The target is a GATA-type domain-containing protein from Micrococcales.

Target sequence: MGTNDTGSGGADGTSGADGTGAGPPTRCRACGWDLGEPPWTAQGPTRTICDCCGAESGVDDVPVERARDYRRRWIERGAEWFDPEVRPADWDLYDQLTRLGPA

Starting nanobody, numbered sequentially along the chain: QVQLVESGGGLVQAGGSLRLSCAASGSIDSFSIMGWYRQAPGKQRELVAAIIGETIKKYADSVKGRFTISRDNAKNTVYLQMNSLKPGDTAVYYCNLQELGVFTVTEYWGQGTQVTVSS

All structures here are computed, and every effect on binding is estimated from those models rather than measured.

What does T104S do in the binder's CDR3? It leaves the ranking essentially unchanged, and the starting design remains the current lead. Threonine and serine both only graze the target's Leu100 and Gly101, so the missing methyl group probably contributed little.

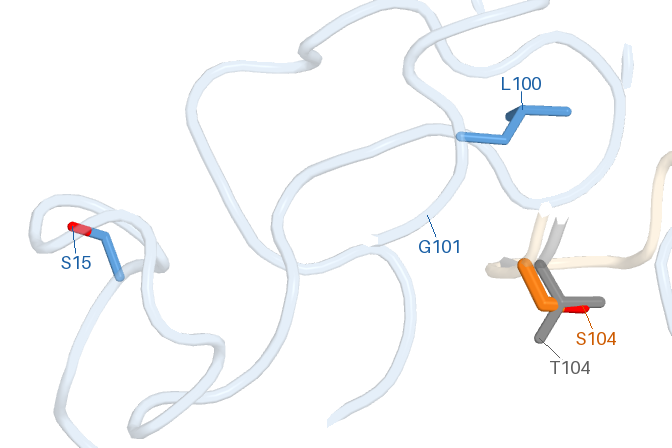
T104S near the target's Leu100 and Gly101, with the old side chain gray, the new one orange and target residues blue. Here and below, any dashes link polar atoms that lie close in one sampled model; the text goes by what most predictions agree on, which may be fewer bonds.

How does the binder fare with I52L, L100V and G101Y together? It ranks worse, and the mutations are dropped. In CDR2, Leu52 loses isoleucine's contact with the target's Ile75. In CDR3, Val100 keeps the backbone hydrogen bond to the target's Arg71, but no longer rests against that residue or the target's Leu97 and Leu100. The new Tyr101 reaches the target's Arg68. Poorer hydrophobic packing may be the cause, though no single mutation can be blamed.

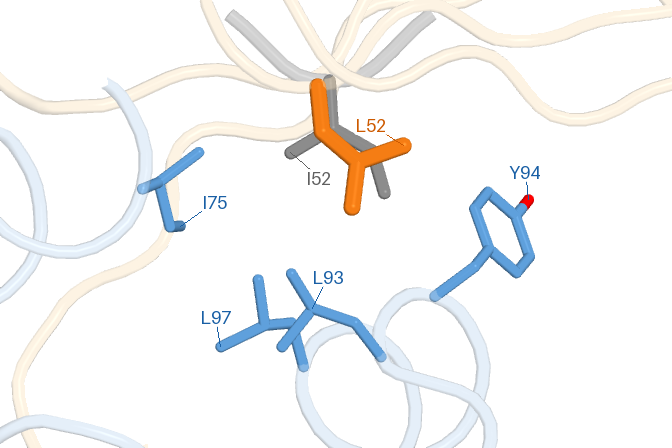
I52L beside the target's Ile75, Leu93, Tyr94 and Leu97.

What happens with three tyrosines, F31Y, G101Y and V102Y? Predicted binding becomes much weaker, so the current lead stays. The binder's Tyr31 adds a hydrogen bond to the target's Glu76, and its Tyr102 bonds to the backbone of the target's Asp61 and Val64. However, binder positions 101 and 102 both lose their backbone hydrogen bonds to the target's Arg71. The bulky rings may pull CDR3 off that anchor, although their individual effects cannot be separated.

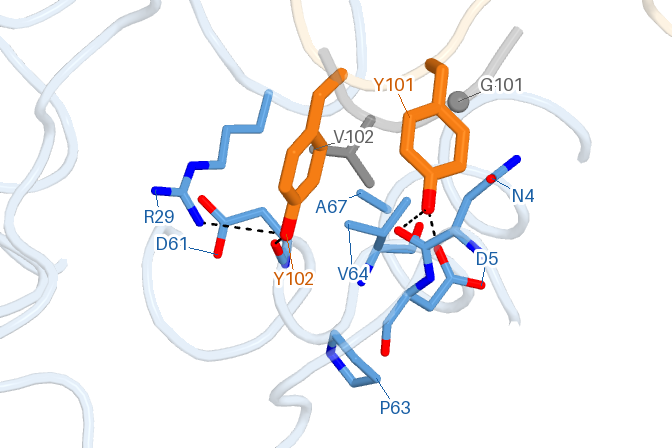
V102Y and G101Y with the target's Arg29, Asp61, Val64 and Ala67.

And I52F on its own? This step ranks far worse and is set aside. The binder's Ile52 sits among the target's Ile75, Leu93 and Tyr94. Phenylalanine trades Ile75 for Leu97, and the binder's Lys58 loses its salt bridge to the target's Asp95. A flat ring seems to suit this hydrophobic patch less well than a compact, branched side chain.

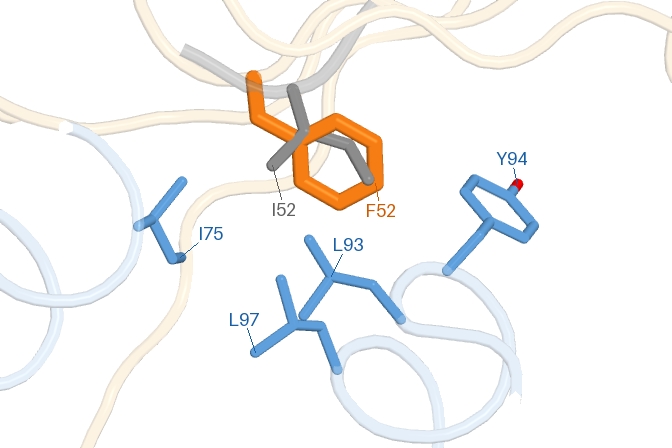
I52F among the target's Ile75, Leu93, Tyr94 and Leu97.

What comes of L100Q in the binder's CDR3? It is predicted to impair binding and is not kept. Glutamine adds a backbone hydrogen bond to the target's Arg68, but gives up leucine's packing against the target's Arg71 and Leu97. The binder's Gln98 also loses its hydrogen bond to the target's Tyr94. A polar amide is probably a poor substitute for leucine on this largely nonpolar surface.

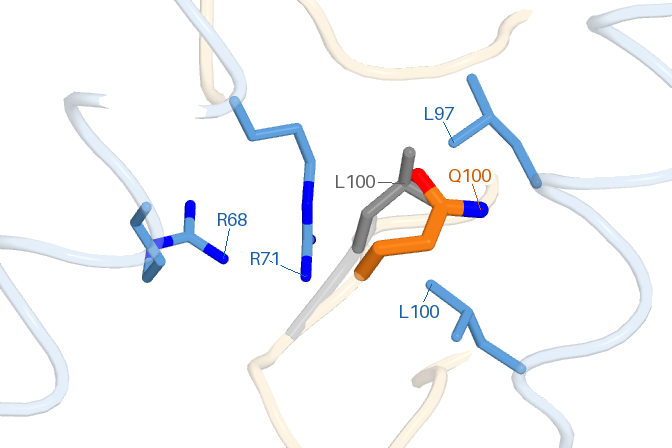
L100Q with the target's Arg68, Arg71, Leu97 and Leu100.

How does F31I in CDR1 compare? It ranks better and becomes the current lead. Phenylalanine lay against the target's Arg72, and isoleucine holds that contact while also reaching Ile75. A smaller, nonaromatic side chain may settle more easily against this target helix.

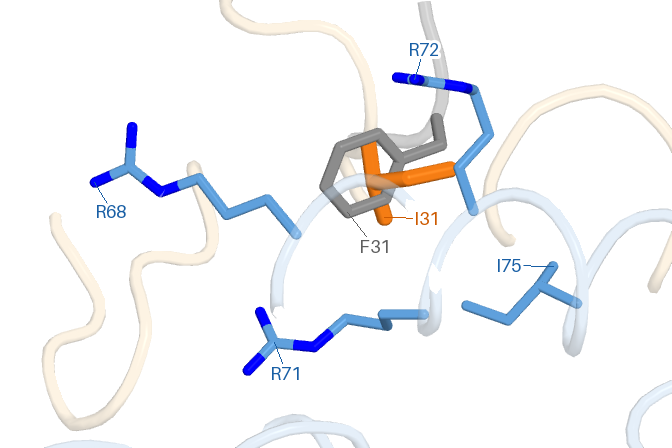
F31I beside the target's Arg68, Arg71, Arg72 and Ile75.

What follows from adding D29E, I52L and K58E? The design ranks far worse, and all three are discarded. The model cannot place the binder reliably, so there are no new contacts to interpret. In the current lead, the binder's Asp29 has no consistent partner, Ile52 fills the hydrophobic patch, and Lys58 forms salt bridges with the target's Asp92 and Asp95. Putting glutamate opposite those acids could cause repulsion, but this step does not test that alone.

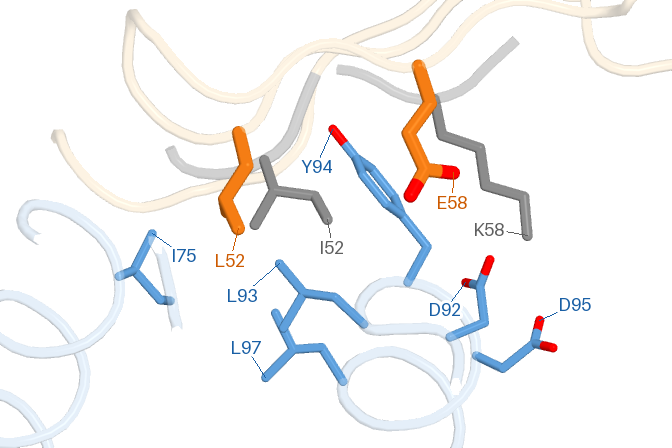
I52L and K58E with the target's Ile75, Asp92, Tyr94 and Asp95.

What about D29E and I52L with F103L? This combination is predicted to bind much more weakly and is rejected. The binder's Glu29 finds no lasting partner, and its Leu52 swaps the target's Tyr94 for Leu97. Its Leu103 still meets the target's Pro25 and Arg27 but lacks phenylalanine's contact with Arg29. The binder's Val102 also loses its backbone bond to the target's Arg71. Several losses may be adding up.

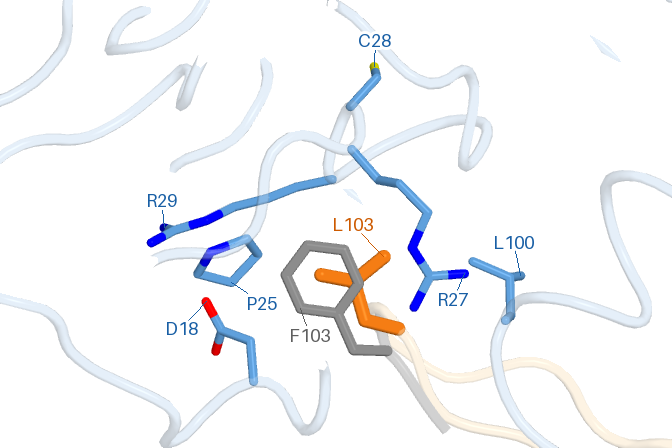
F103L near the target's Pro25, Arg27 and Arg29.

How does I52F behave now that the binder carries Ile31? It again ranks far worse, leaving the current lead in place. The ring exchanges the target's Ile75 for Leu97 as before, and the binder's Lys58 again parts from the target's Asp95. The binder's Ile31 loses touch with Ile75 too. The repetition strengthens the inference that phenylalanine is the wrong shape here.

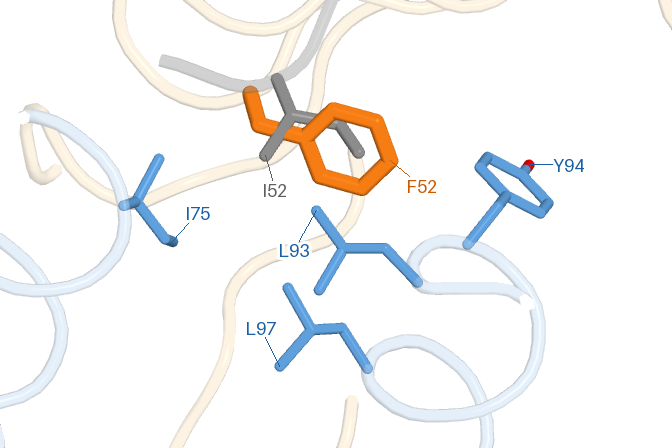
I52F with the target's Ile75, Leu93, Tyr94 and Leu97.

What is the effect of L100F in the binder? Binding is predicted to suffer greatly, so leucine stays. Both side chains lie against the target's Leu97 and Leu100, and the only contact lost is between the binder's Ile56 and the target's Ile75. The contacts do not explain so large a drop, though evidently being hydrophobic is not enough at this position.

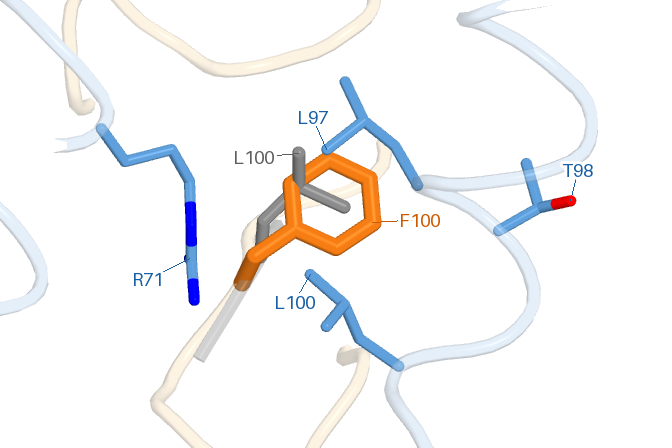
The binder's L100F beside the target's Arg71, Leu97, Thr98 and Leu100.

What does F103Y bring to CDR3? It is predicted to improve binding and joins F31I in the current lead. Tyrosine keeps the ring's contacts with the target's Pro25, Arg27 and Arg29, and adds a hydrogen bond to the backbone of Arg27. That bond, available through the new hydroxyl, plausibly explains the gain. The binder's Ile31 no longer touches the target's Ile75, so that contact appears dispensable.

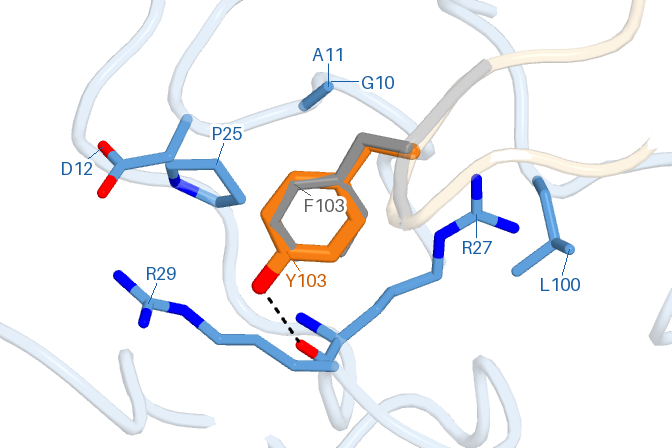
F103Y against the target's Pro25, Arg27 and Arg29.

Where does Y103I take the design? It ranks far worse, and tyrosine is retained. Isoleucine loses the packing against the target's Pro25, Arg27 and Arg29 along with the bond to Arg27, making only a backbone-to-backbone hydrogen bond with the target's Gly101. This loop seems to favor an aromatic face, which can lie along proline rings and arginine side chains.

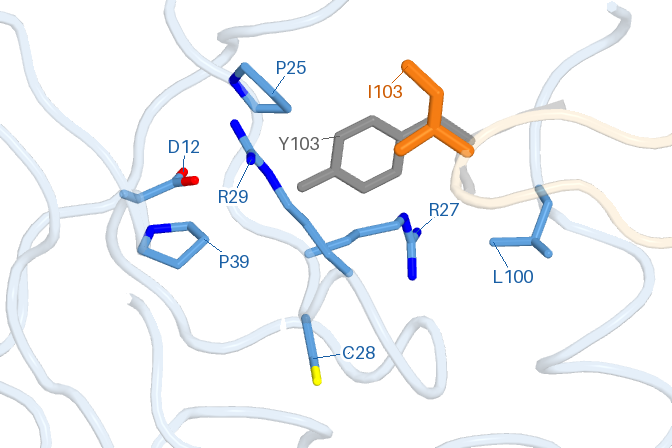
Y103I with the target's Pro25, Arg27, Arg29 and Leu100.

How do I31L, I33T and K58R work together? The binder is predicted to bind far more weakly, and none is carried forward. Its Leu31 touches the target's Arg71 as well as Arg72, and its Arg58 preserves the salt bridges to the target's Asp92 and Asp95. Its smaller, polar Thr33 stays against the target's Tyr94 but loses Leu97. That lost hydrophobic contact is a plausible cause, although I33T is not tested alone.

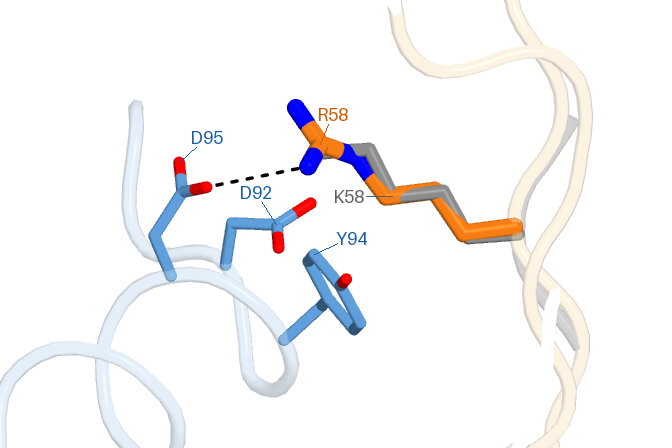
K58R beside the target's Asp92, Tyr94 and Asp95.

What does T104S do in the current lead? Once more it ranks about level, and it is not adopted. Either side chain only brushes the target's Leu100 and Gly101, as expected of a position at the edge of the interface.

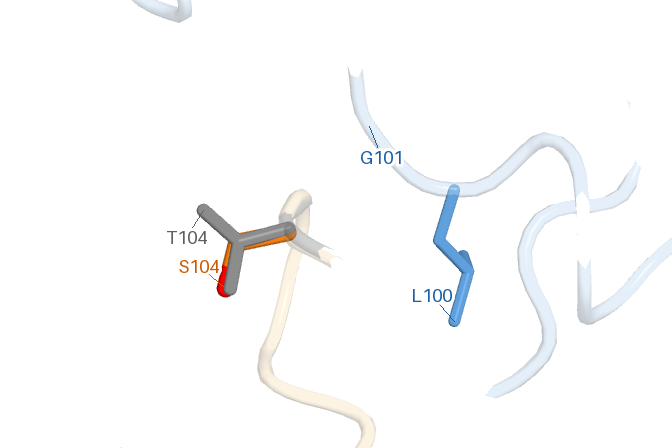
T104S next to the target's Leu100 and Gly101.

And Q98K, at the base of CDR3? Predicted binding hardly moves, so the current lead stands. Like glutamine, lysine donates a hydrogen bond to the target's Tyr94 and lies against Thr98. Both are long side chains with polar tips, and the added charge brings no apparent benefit.

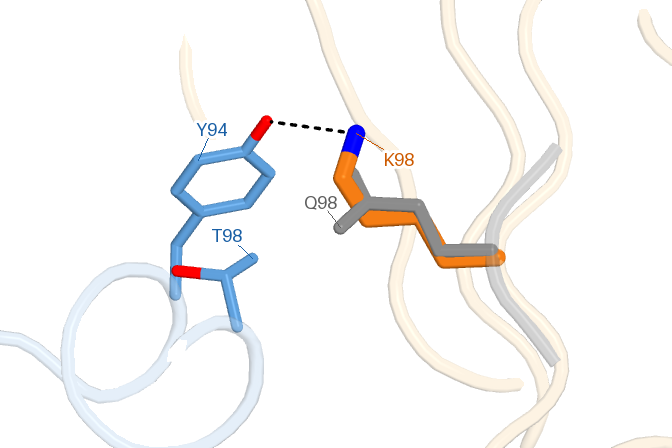
Q98K with the target's Tyr94 and Thr98.

What results from combining I31A, Q98K and T104S? The design ranks better and becomes the current lead. The binder's Ala31 still touches the target's Arg72, its Lys98 keeps Thr98 but loses the bond to Tyr94, and its Ser104 remains peripheral. Since Q98K and T104S were each neutral alone, I31A is the likeliest contributor, though a joint effect is possible. No new contact accounts for the gain.

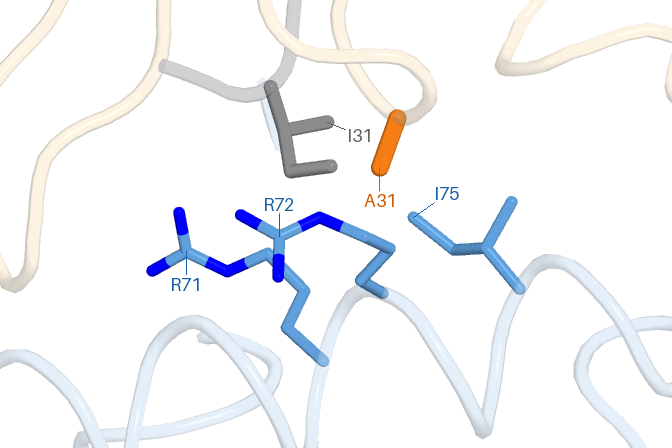
I31A beside the target's Arg71, Arg72 and Ile75.

Which design is best overall? It is this last one, which carries F31A, Q98K, F103Y and T104S relative to the start. It ranks far better than the starting nanobody and has a confidently predicted interface.

Final sequence: QVQLVESGGGLVQAGGSLRLSCAASGSIDSASIMGWYRQAPGKQRELVAAIIGETIKKYADSVKGRFTISRDNAKNTVYLQMNSLKPGDTAVYYCNLKELGVYSVTEYWGQGTQVTVSS

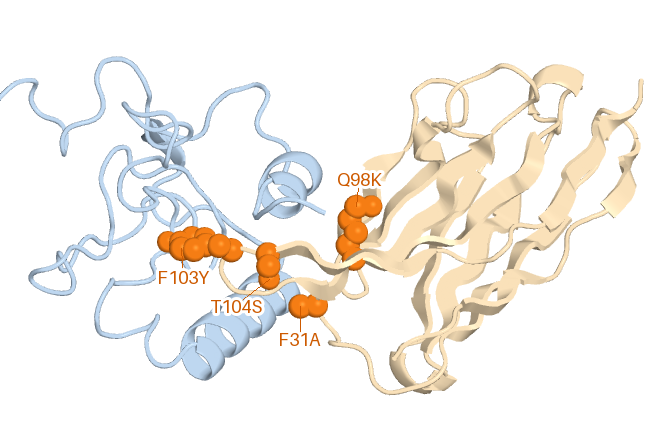
The final complex, with the target pale blue, the binder pale orange and the side chains that differ from the start as orange spheres.

So what does this target want from a binder? The predictions favor close hydrophobic packing around the target's Ile75, Leu93, Tyr94, Leu97 and Leu100, supplied by the binder's Ile33, Ile52, Ile56 and Leu100. The target's Tyr94 also meets the framework, including a hydrogen bond from Tyr37. They favor a positive side chain at binder position 58, opposite the target's Asp92 and Asp95, and a CDR3 backbone at positions 100 to 102 that bonds to the target's Arg71.

Binder position 103 does best with tyrosine, which both covers the target's loop around Arg27 and bonds to its backbone. Position 31 appears to prefer a small nonpolar residue, while positions 98 and 104 tolerate the similar side chains tried. The clearest things to avoid are phenylalanine at binder position 52, phenylalanine or glutamine at 100, and isoleucine at 103. Threonine at 33, glutamate at 58 and tyrosines at 101 and 102 also look unfavorable, though they were tried only alongside other mutations.